Designing an antibody Fv against a halobacterial PhiH1 repressor-like protein

The target, a PhiH1 repressor-like protein from Halobacteria: MSTAEPIMDADDMRDADWAILEVLREGRANAPLIAEQAGYSAQYVRERLGRLKQDDIVEPLGHGMYAINPEEIPNREDGDA

The starting Fv: VH: EVQLVESGGGLVQPGGSLRLSCAASGFTISDHSMSWVRQAPGKGLEWVATISDDGDFIYYLDSVKGRFTISRDSSKNTLYLQMNSLRAEDTAVYYCAPMGDHGKDYWGQGTLVTVSS VL: DIQMTQSPSSLSASVGDRVTITCKASQNIDSFVAWYQQKPGKAPKTLIYLASRLQTGVPSRFSGSGSGTDFTLTISSLQPEDFATYFCLQDYEAPLTFGQGTKVEIK

Backbone model:
Amino acid sequence: MSTAEPIMDADDMRDADWAILEVLREGRANAPLIAEQAGYSAQYVRERLGRLKQDDIVEPLGHGMYAINPEEIPNREDGDA
Amino acid sequence: EVQLVESGGGLVQPGGSLRLSCAASGFTISDHSMSWVRQAPGKGLEWVATISDDGDFIYYLDSVKGRFTISRDSSKNTLYLQMNSLRAEDTAVYYCAPMGDHGKDYWGQGTLVTVSS
Amino acid sequence: DIQMTQSPSSLSASVGDRVTITCKASQNIDSFVAWYQQKPGKAPKTLIYLASRLQTGVPSRFSGSGSGTDFTLTISSLQPEDFATYFCLQDYEAPLTFGQGTKVEIK
């Protein structure tokens, strides 16, 4: 079983997805807090969190809180640095 | 340079069908959560439907569920609203807009739908 | 569903007046309110998002405040181009809902 293969690849990621992950790298958060920090509507962030959860990039922790699964995050295409 | 152009409005009898289109240029439809918003003559704004940027989540105003279908075609960079079983209360100017990304305040000019015998 | 109750439904004001429009949400929506301006025959235009953040290109005489359930749009000194209809919108959750609108008219 390989843990290195991402479910979504970097081409599937939206700008909002990267913004969500940046918020979650600083600690667990719920959709409204993520949305405020990332500058999107709460509804849109819930849509993206649903997609990220479906591919195991984030996991729900209860009470609307989320955390990242760092092993599932795709590598960004702009960087080999 | 970003343009959203709604089309497909017109006069239709009650019970009829109509398909609205929202063609985008300078802007990729499938990168955004897209909505239809309508406004009856002399009335306020009413949200009608949203399709998420990946297409996985679709939401409708209760009064249009089962009659309207929001969809898109990424190859044509176009959002659609299929409207079936039209009623007089569906008479409105219909706008498309990417609601959800506050940096993207783009609206089309609207297309008028009139449901009248 | 979240109801947005906007008041007043209309008001008359003179150039230079301070104008205040309010929206009340039927439940806590944190800061997820946007304010729109609409002129006759035109599409709406965003003024304020996240309750208090000014959209790019919007004059600083517009401001928004509030959180939870009570929200306010303020025009500090009304200008001739501000005679329009104003709407609040909650974008906390679907179904998205607008307030009924406030028409600002010349006194």
């Amino acid at each position: 079983m390989s843990t290195a293969e991402p479910i979504m690849d970097a081409d599937d990621m939206r700008d909002a997805d990267w913004a969500i992950l940046e918020v979650l790298r600083e600690g667990r958060a719920n959709a409204p807090l993520i949305a405020e920090q990332a500058g999107y509507s709460a509804q849109y962030v819930r849509e993206r969190l649903g997609r990220l959860k479906q591919d195991d990039i984030v996991e729900p922790l209860g009470h609307g809180m989320y955390a990242i699964n760092p092993e599932e995050i795709p590598n960004r295409e702009d960087g080999d640095a | 340079e970003v343009q959203l152009v709604e089309s497909g409005g017109g006069l239709v009898q009650p019970g009829g069908s109509l398909r609205l289109s929202c063609a985008a240029s300078g802007f990729t439809i499938s990168d955004h959560s897209m909505s239809w918003v309508r406004q009856a003559p002399g009335k306020g704004l009413e949200w009608v439907a949203t399709i998420s940027d990946d297409g996985d989540f679709i939401y409708y105003l209760d009064s249009v569920k089962g009659r309207f279908t929001i969809s898109r075609d990424s190859s044509k960079n176009t959002l659609y609203l299929q409207m079936n079983s039209l009623r007089a209360e569906d008479t409105a100017v219909y706008y498309c807009a990417p609601m959800g990304d506050h940096g993207k305040d783009y609206w089309g000019q609207g297309t008028l739908v009139t449901v009248s015998s | 569903d979240i109801q947005m109750t906007q008041s007043p439904s209309s008001l008359s004001a003179s150039v230079g007046d301070r104008v205040t429009i309010t929206c009340k949400a039927s439940q806590n929506i944190d800061s997820f309110v946007a304010w729109y301006q609409q002129k006759p025959g035109k599409a709406p235009k965003t003024l304020i998002y996240l309750a208090s953040r000014l959209q790019t290109g919007v004059p600083s005489r517009f401001s928004g405040s509030g959180s939870g359930t009570d929200f306010t749009l303020t025009i500090s000194s009304l200008q001739p181009e501000d005679f329009a209809t104003y709407f609040c919108l909650q974008d906390y959750e679907a179904p998205l809902t607008f307030g009924q609108g406030t028409k600002v008219e010349i006194k």

Binder residues are marked VH or VL and numbered sequentially along each chain. All structures and binding outcomes here are computed predictions, not laboratory measurements.

The site centres on the target's helical residues A42 to R48 and the preceding loop. VH D53 forms salt bridges with target R14 and R48, while the third CDR loops of both chains hydrogen-bond to the target backbone from S41 to Q43. VL F32 lies across target P32, A35, E36, S41 and A42. Each mutant is made from and compared with the current lead, initially the starting Fv.

What's the likely effect of VH M99Y + VL A94S? VH M99, in CDR-H3, has no stable target contact. VL A94, in CDR-L3, rests against target Q43 and hydrogen-bonds to it through its own backbone.

Result: Likely a large gain in binding, and this mutant becomes the current lead. The serine keeps the alanine's contacts, and the tyrosine packs against and hydrogen-bonds to target E47. A hydroxyl reaching that carboxylate plausibly outweighs the loss of the VH D54 salt bridge to target R48 and the VH Y59 hydrogen bond to target Q43, though neither substitution is tested alone.

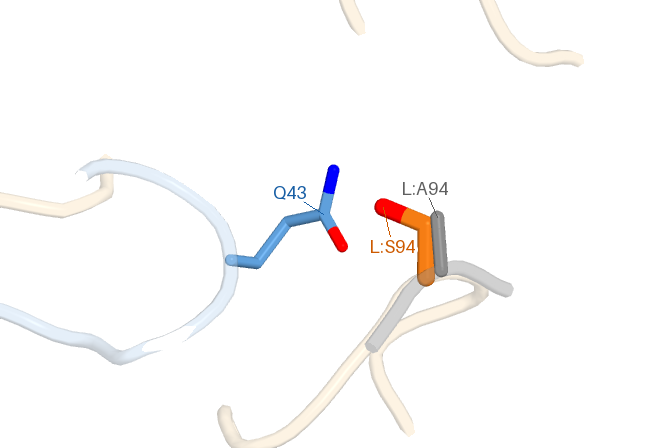
VL A94S beside target Q43, with the old side chain gray, the new one orange and the target blue. Throughout, dashed lines are the polar contacts of just the one model drawn; the description keeps to bonds found in a majority of the models.

What's VH S52N + VH F57G + VL D91R likely to do to binding? VH S52 and F57, in CDR-H2, sit against target E47. VL D91 contacts target S41 and pairs backbones with A42 and Q43.

Result: Likely diminish it greatly, so the lead stands. The mutant cannot be placed reliably on the target. Removing an aromatic wall and putting a long cation into a closely fitted loop could each contribute.

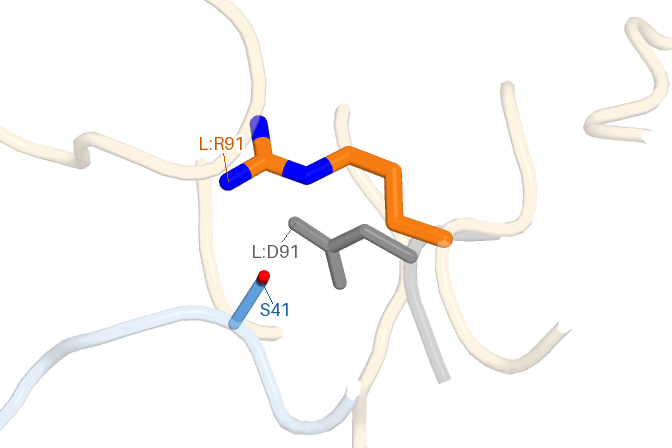
VL D91R near target S41, overlaid on the earlier design's pose.

Suppose VH S30W + VL S94L were present. Would the Fv be expected to become a poorer binder? VH S30, in CDR-H1, grazes target R14, and VL S94 holds target Q43.

Result: Yes, a far poorer one is predicted, and neither substitution is kept. The tryptophan's backbone bonds to target R14, but VL positions 91, 92 and 94 lose their backbone hydrogen bonds to target Q43. Leucine still touches that glutamine, and its bulk may push the loop out of alignment.

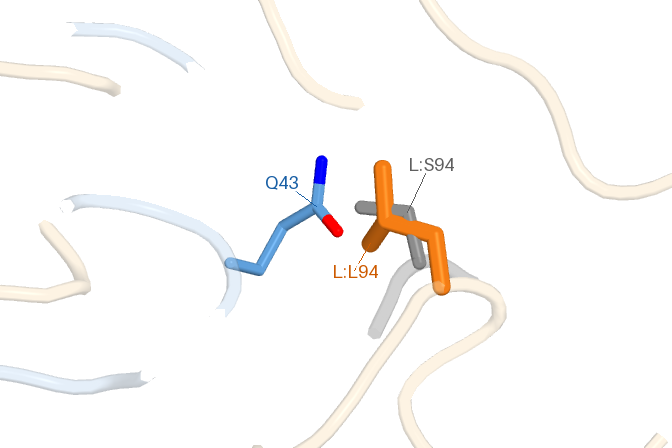
VL S94L beside target Q43.

With VH G100F + VL L50G, is the binder predicted to become less sticky? VH G100 pairs backbones with target S41, and VL L50, in CDR-L2, covers target G39.

Result: Yes, much less sticky in the prediction, so the lead is unchanged. No dependable binding arrangement emerges. A phenyl ring may not fit where glycine approaches so closely, and removing the leucine side chain probably sacrifices packing.

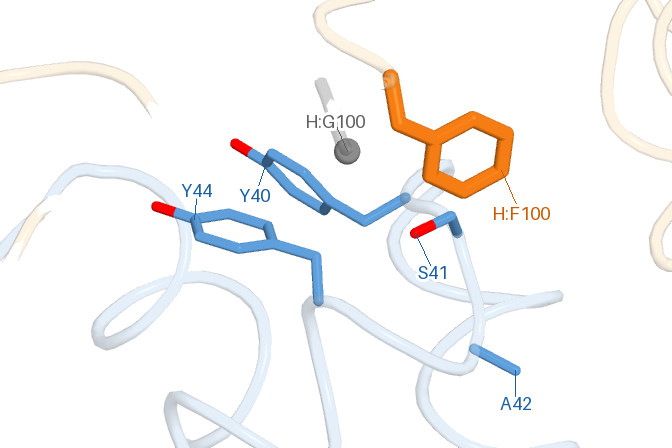
VH G100F among target Y40, S41, A42 and Y44, overlaid on the earlier design's pose.

Does VL D30S + VL L50I weaken the predicted interaction? VL D30, in CDR-L1, brushes target P32, while VL L50 rests on target G39.

Result: No, the modelled interaction tightens, and both substitutions join the current lead. Isoleucine keeps the contact with target G39, and serine lightly touches target E36. Removing a negative charge near that glutamate may ease repulsion, although a better isoleucine fit is also possible.

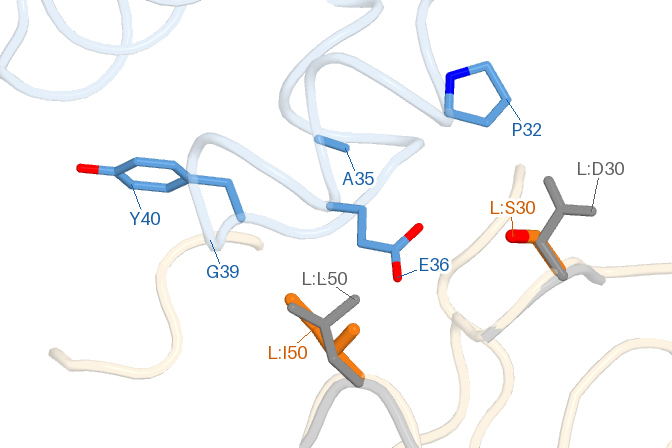
VL L50I and VL D30S with target P32, A35, E36, G39 and Y40.

How does VH D56N + VH H102R change predicted affinity? VH D56 skims target R51 and Q54, and VH H102 skims target G39 and S41.

Result: Probably lowers it, and the pair is set aside. Asparagine retains only a faint contact with target Q54, while arginine settles against target G39. These small shifts do not explain the decline.

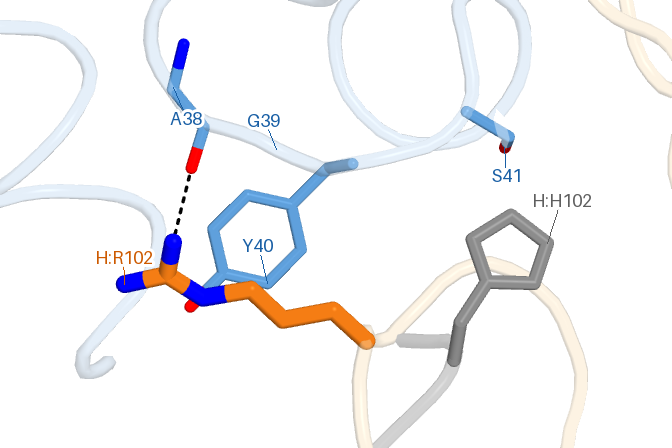
VH H102R with target A38, G39, Y40 and S41.

What's the likely effect of VL Y49F + VL D91S? Framework residue VL Y49 just reaches target G39. VL D91 lies against target S41 and bonds to the backbone of A42 and Q43.

Result: Likely a loss in binding, so the lead stays. Phenylalanine keeps the marginal contact. Serine preserves the backbone bonds but no longer packs against target S41, suggesting that the aspartate side chain contributes too.

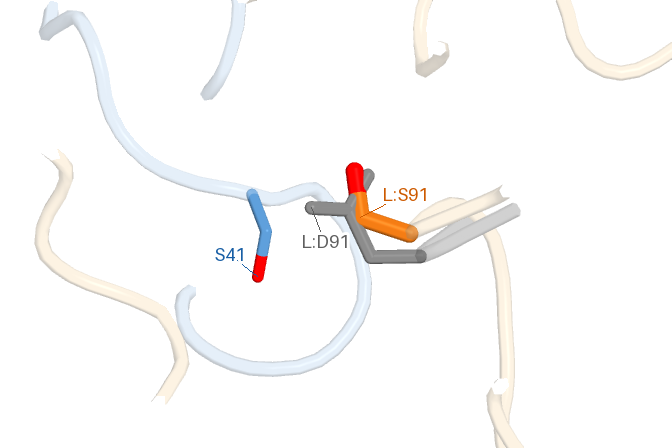
VL D91S beside target S41.

What's VL Y49N + VL S94N likely to do to binding? VL Y49 grazes target G39, and VL S94 meets target Q43 through packing and a backbone hydrogen bond.

Result: Likely diminish it sharply, and both are dropped. VL N49 has no lasting contact, while VL N94 keeps the serine's. However, VL L96 loses its packing against target Q43, and VH S30 its backbone bond to target R14. A larger residue at VL 94 may crowd its neighbours.

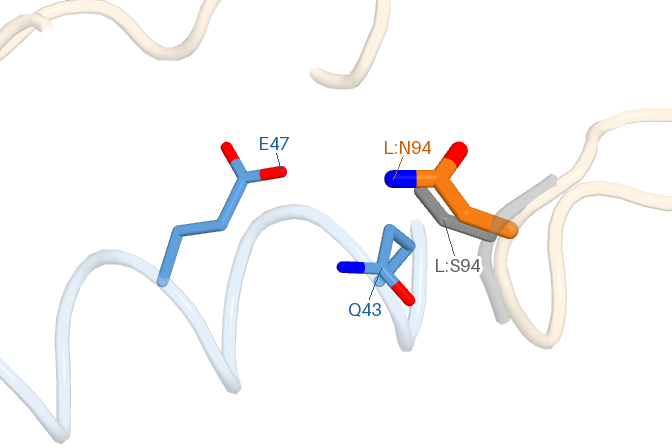
VL S94N with target Q43 and E47.

Suppose VH D54W + VL Y92D were present. Would the Fv be predicted to become a poorer binder? VH D54 lightly touches target R14, R48 and R51. VL Y92 leans on target P32, and its backbone bonds to Q43 and R46.

Result: Yes, poorer binding is expected, and the lead holds. Tryptophan spreads over target M8, D12, R14 and R51, and aspartate adds a salt bridge to target R46. Yet packing is lost between VL 92 and target P32, and between VH D53 and target R14. The new contacts may be worth less than those they displace.

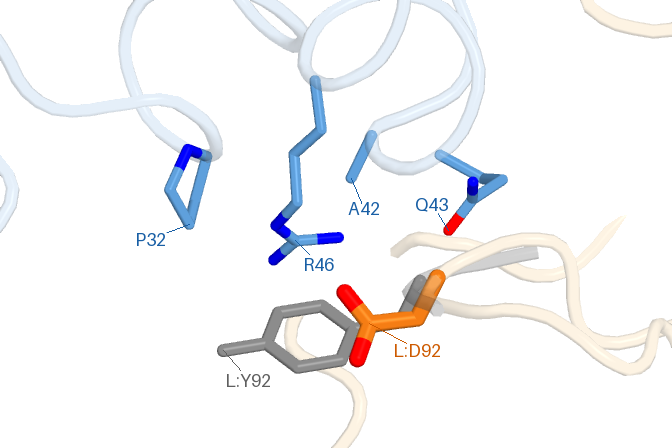
VL Y92D with target P32, A42, Q43 and R46.

With VH H32D + VL E93D, is the binder expected to become less sticky? VH H32 has no persistent contact, and VL E93 brushes target Q43 and R46.

Result: Yes, it is predicted to be less sticky, so neither is retained. The substituted positions keep their contact patterns, but VH S52 leaves target E47. VL S94 trades its packing and backbone bond for another hydrogen bond to target Q43, which VH Y99 now touches. The cost may therefore be indirect.

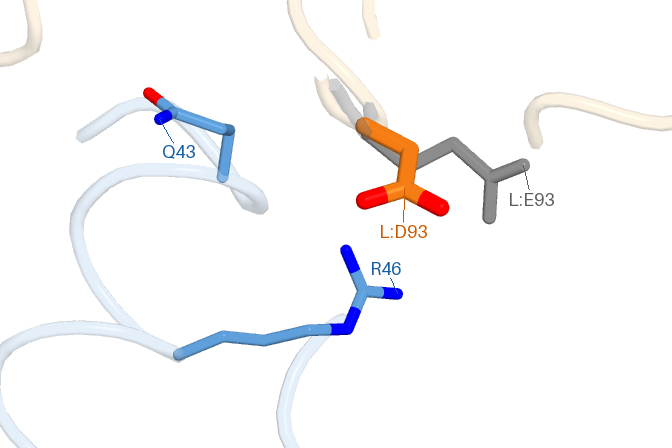
VL E93D near target Q43 and R46.

Does VH Y99F + VL L96R weaken the predicted interaction? VH Y99 packs against and hydrogen-bonds to target E47, and VL L96 adjoins target Q43.

Result: Yes, the computed interaction weakens, leaving the lead in place. Phenylalanine loses hold of target E47, while arginine still meets Q43. Hydrogen bonds appear from VH Y59 to target Q43 and from VL D91 to target S41. The missing tyrosine hydroxyl is a plausible cause, though the added charge may also matter.

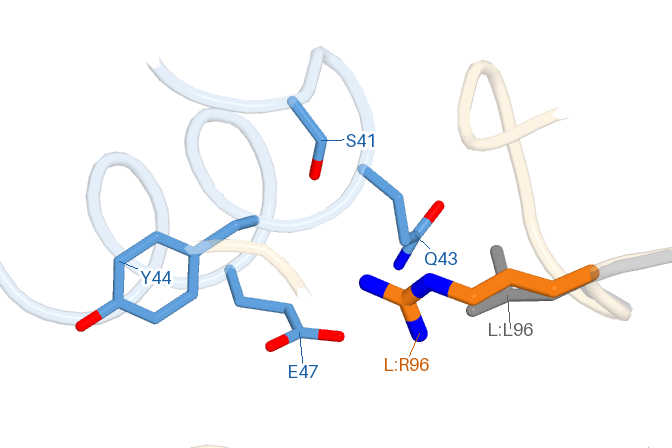
VL L96R with target S41, Q43, Y44 and E47.

How does VH D31E + VH D56N + VH Y59N change predicted affinity? The VH D31 backbone bonds to target R14, VH D56 skims target R51 and Q54, and VH Y59 has no stable contact.

Result: Probably raises it, and all three enter the current lead. Glutamate keeps the backbone bond, VH N56 grazes target Q54, and VH N59 remains unengaged, so the contacts offer no clear explanation. VH D56N also appeared with VH H102R, hinting that the arginine was the liability there.

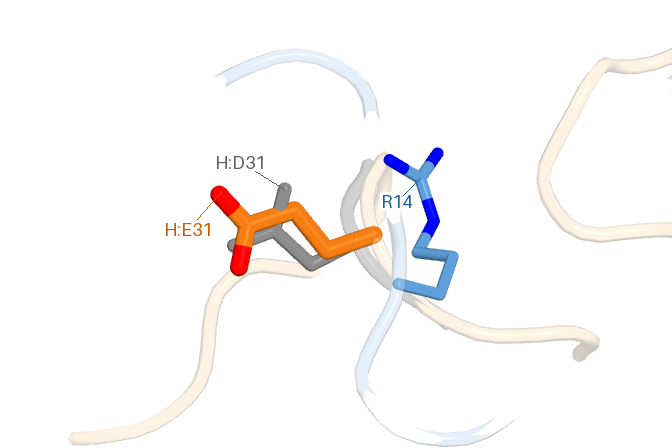
VH D31E beside target R14.

What's the likely effect of VH Y99L + VL D91T + VL S94D? VH Y99 engages target E47, VL D91 contacts target S41, and both VL residues bond to target Q43 through their backbones.

Result: Likely a large loss in binding, and the mutant is discarded. Its placement on the target is uncertain. Leucine cannot supply the tyrosine's hydrogen bond, and an aspartate at VL 94 might be repelled by target E47.

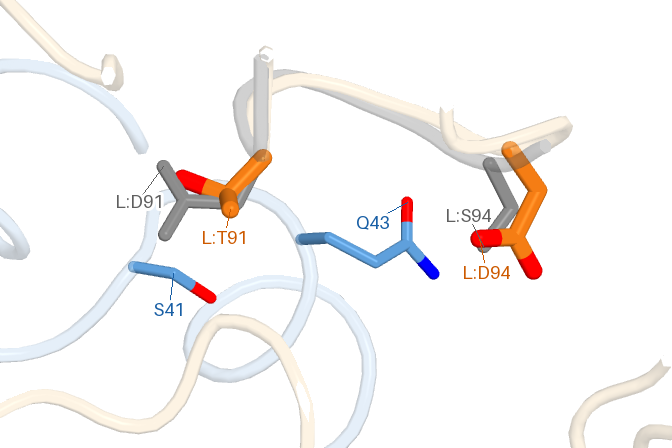
VL D91T and VL S94D near target S41 and Q43, overlaid on the earlier design's pose.

What's VL Y49R + VL S94T likely to do to binding? VL Y49 sits at the edge of target G39, and VL S94 holds target Q43.

Result: Likely diminish it, so the lead remains. Both new residues reproduce the old contacts, leaving the cause unclear, although threonine's extra methyl fits the idea of limited room at VL 94.

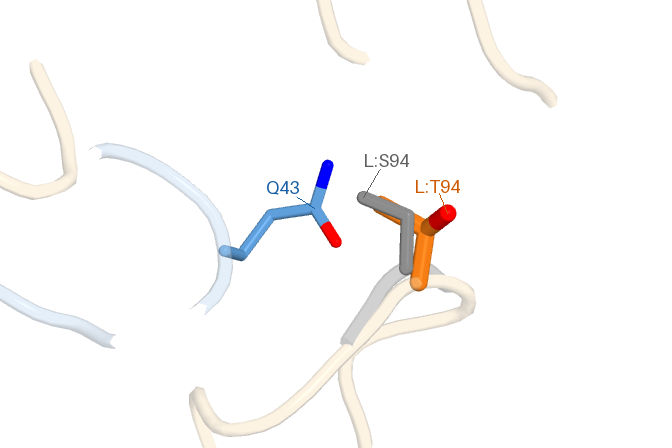
VL S94T beside target Q43.

Suppose VH S52N + VH D53I + VH F57L were present. Would the Fv be expected to become a poorer binder? VH S52 and F57 flank target E47. VH D53 forms salt bridges with target R14 and R48 and a hydrogen bond with Y44.

Result: Yes, a poorer one is predicted, and none is kept. Leucine still packs against target E47, but asparagine only grazes it. Isoleucine keeps the aspartate's packing without its polar bonds, and VH S30 loses its bond to target R14. A regained salt bridge from VH D54 to target R48 apparently cannot compensate.

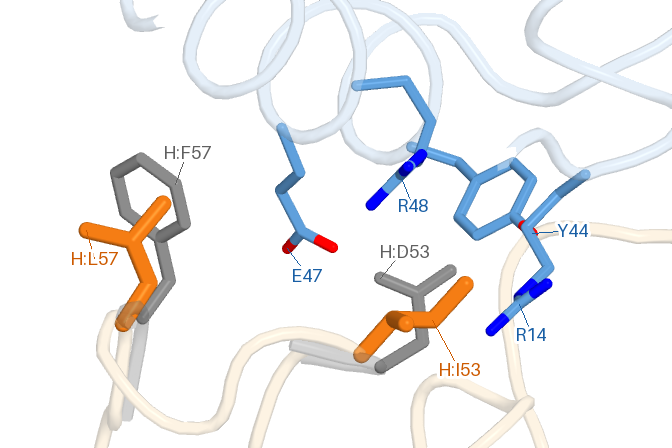
VH D53I and VH F57L with target R14, Y44, E47 and R48.

The best design carries VH D31E + VH D56N + VH Y59N + VH M99Y + VL D30S + VL L50I + VL A94S. It is predicted to bind far better than the starting Fv, with a confidently modelled interface.

Its sequence: VH: EVQLVESGGGLVQPGGSLRLSCAASGFTISEHSMSWVRQAPGKGLEWVATISDDGNFINYLDSVKGRFTISRDSSKNTLYLQMNSLRAEDTAVYYCAPYGDHGKDYWGQGTLVTVSS VL: DIQMTQSPSSLSASVGDRVTITCKASQNISSFVAWYQQKPGKAPKTLIYIASRLQTGVPSRFSGSGSGTDFTLTISSLQPEDFATYFCLQDYESPLTFGQGTKVEIK

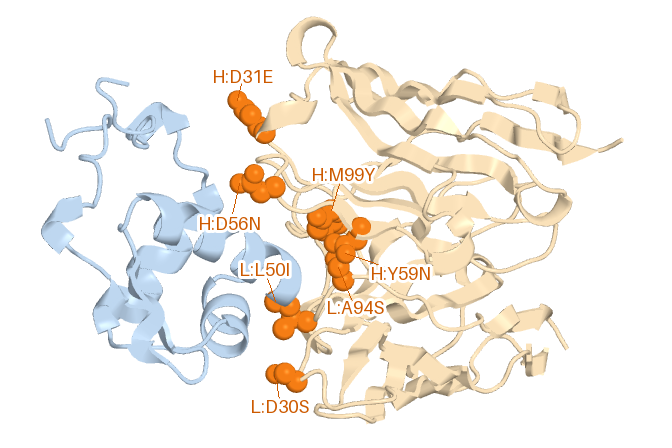
The whole final complex, with the target pale blue, the binder pale orange and side chains that differ from the start as orange spheres.

For this target, the predictions favor an aspartate at VH 53 facing target R14, Y44 and R48, and a tyrosine at VH 99 bonding to target E47, supported by VH S33, S52 and F57. They favor close backbone pairing along target S41 to Q43, with glycine at VH 100, aspartate at VL 91, tyrosine at VL 92, a small residue such as serine at VL 94, and leucine at VL 96. Aromatic VL F32 and aliphatic VL I50 cover the adjoining surface, with neutral VL S30 near target E36.

The predictions argue against enlarging VL 94 or VH 100, removing the polar groups at VH 53 and 99, introducing arginine around target G39 to Q43, and trading established packing for new peripheral contacts. Because every mutant combines substitutions, each single-position preference remains an inference.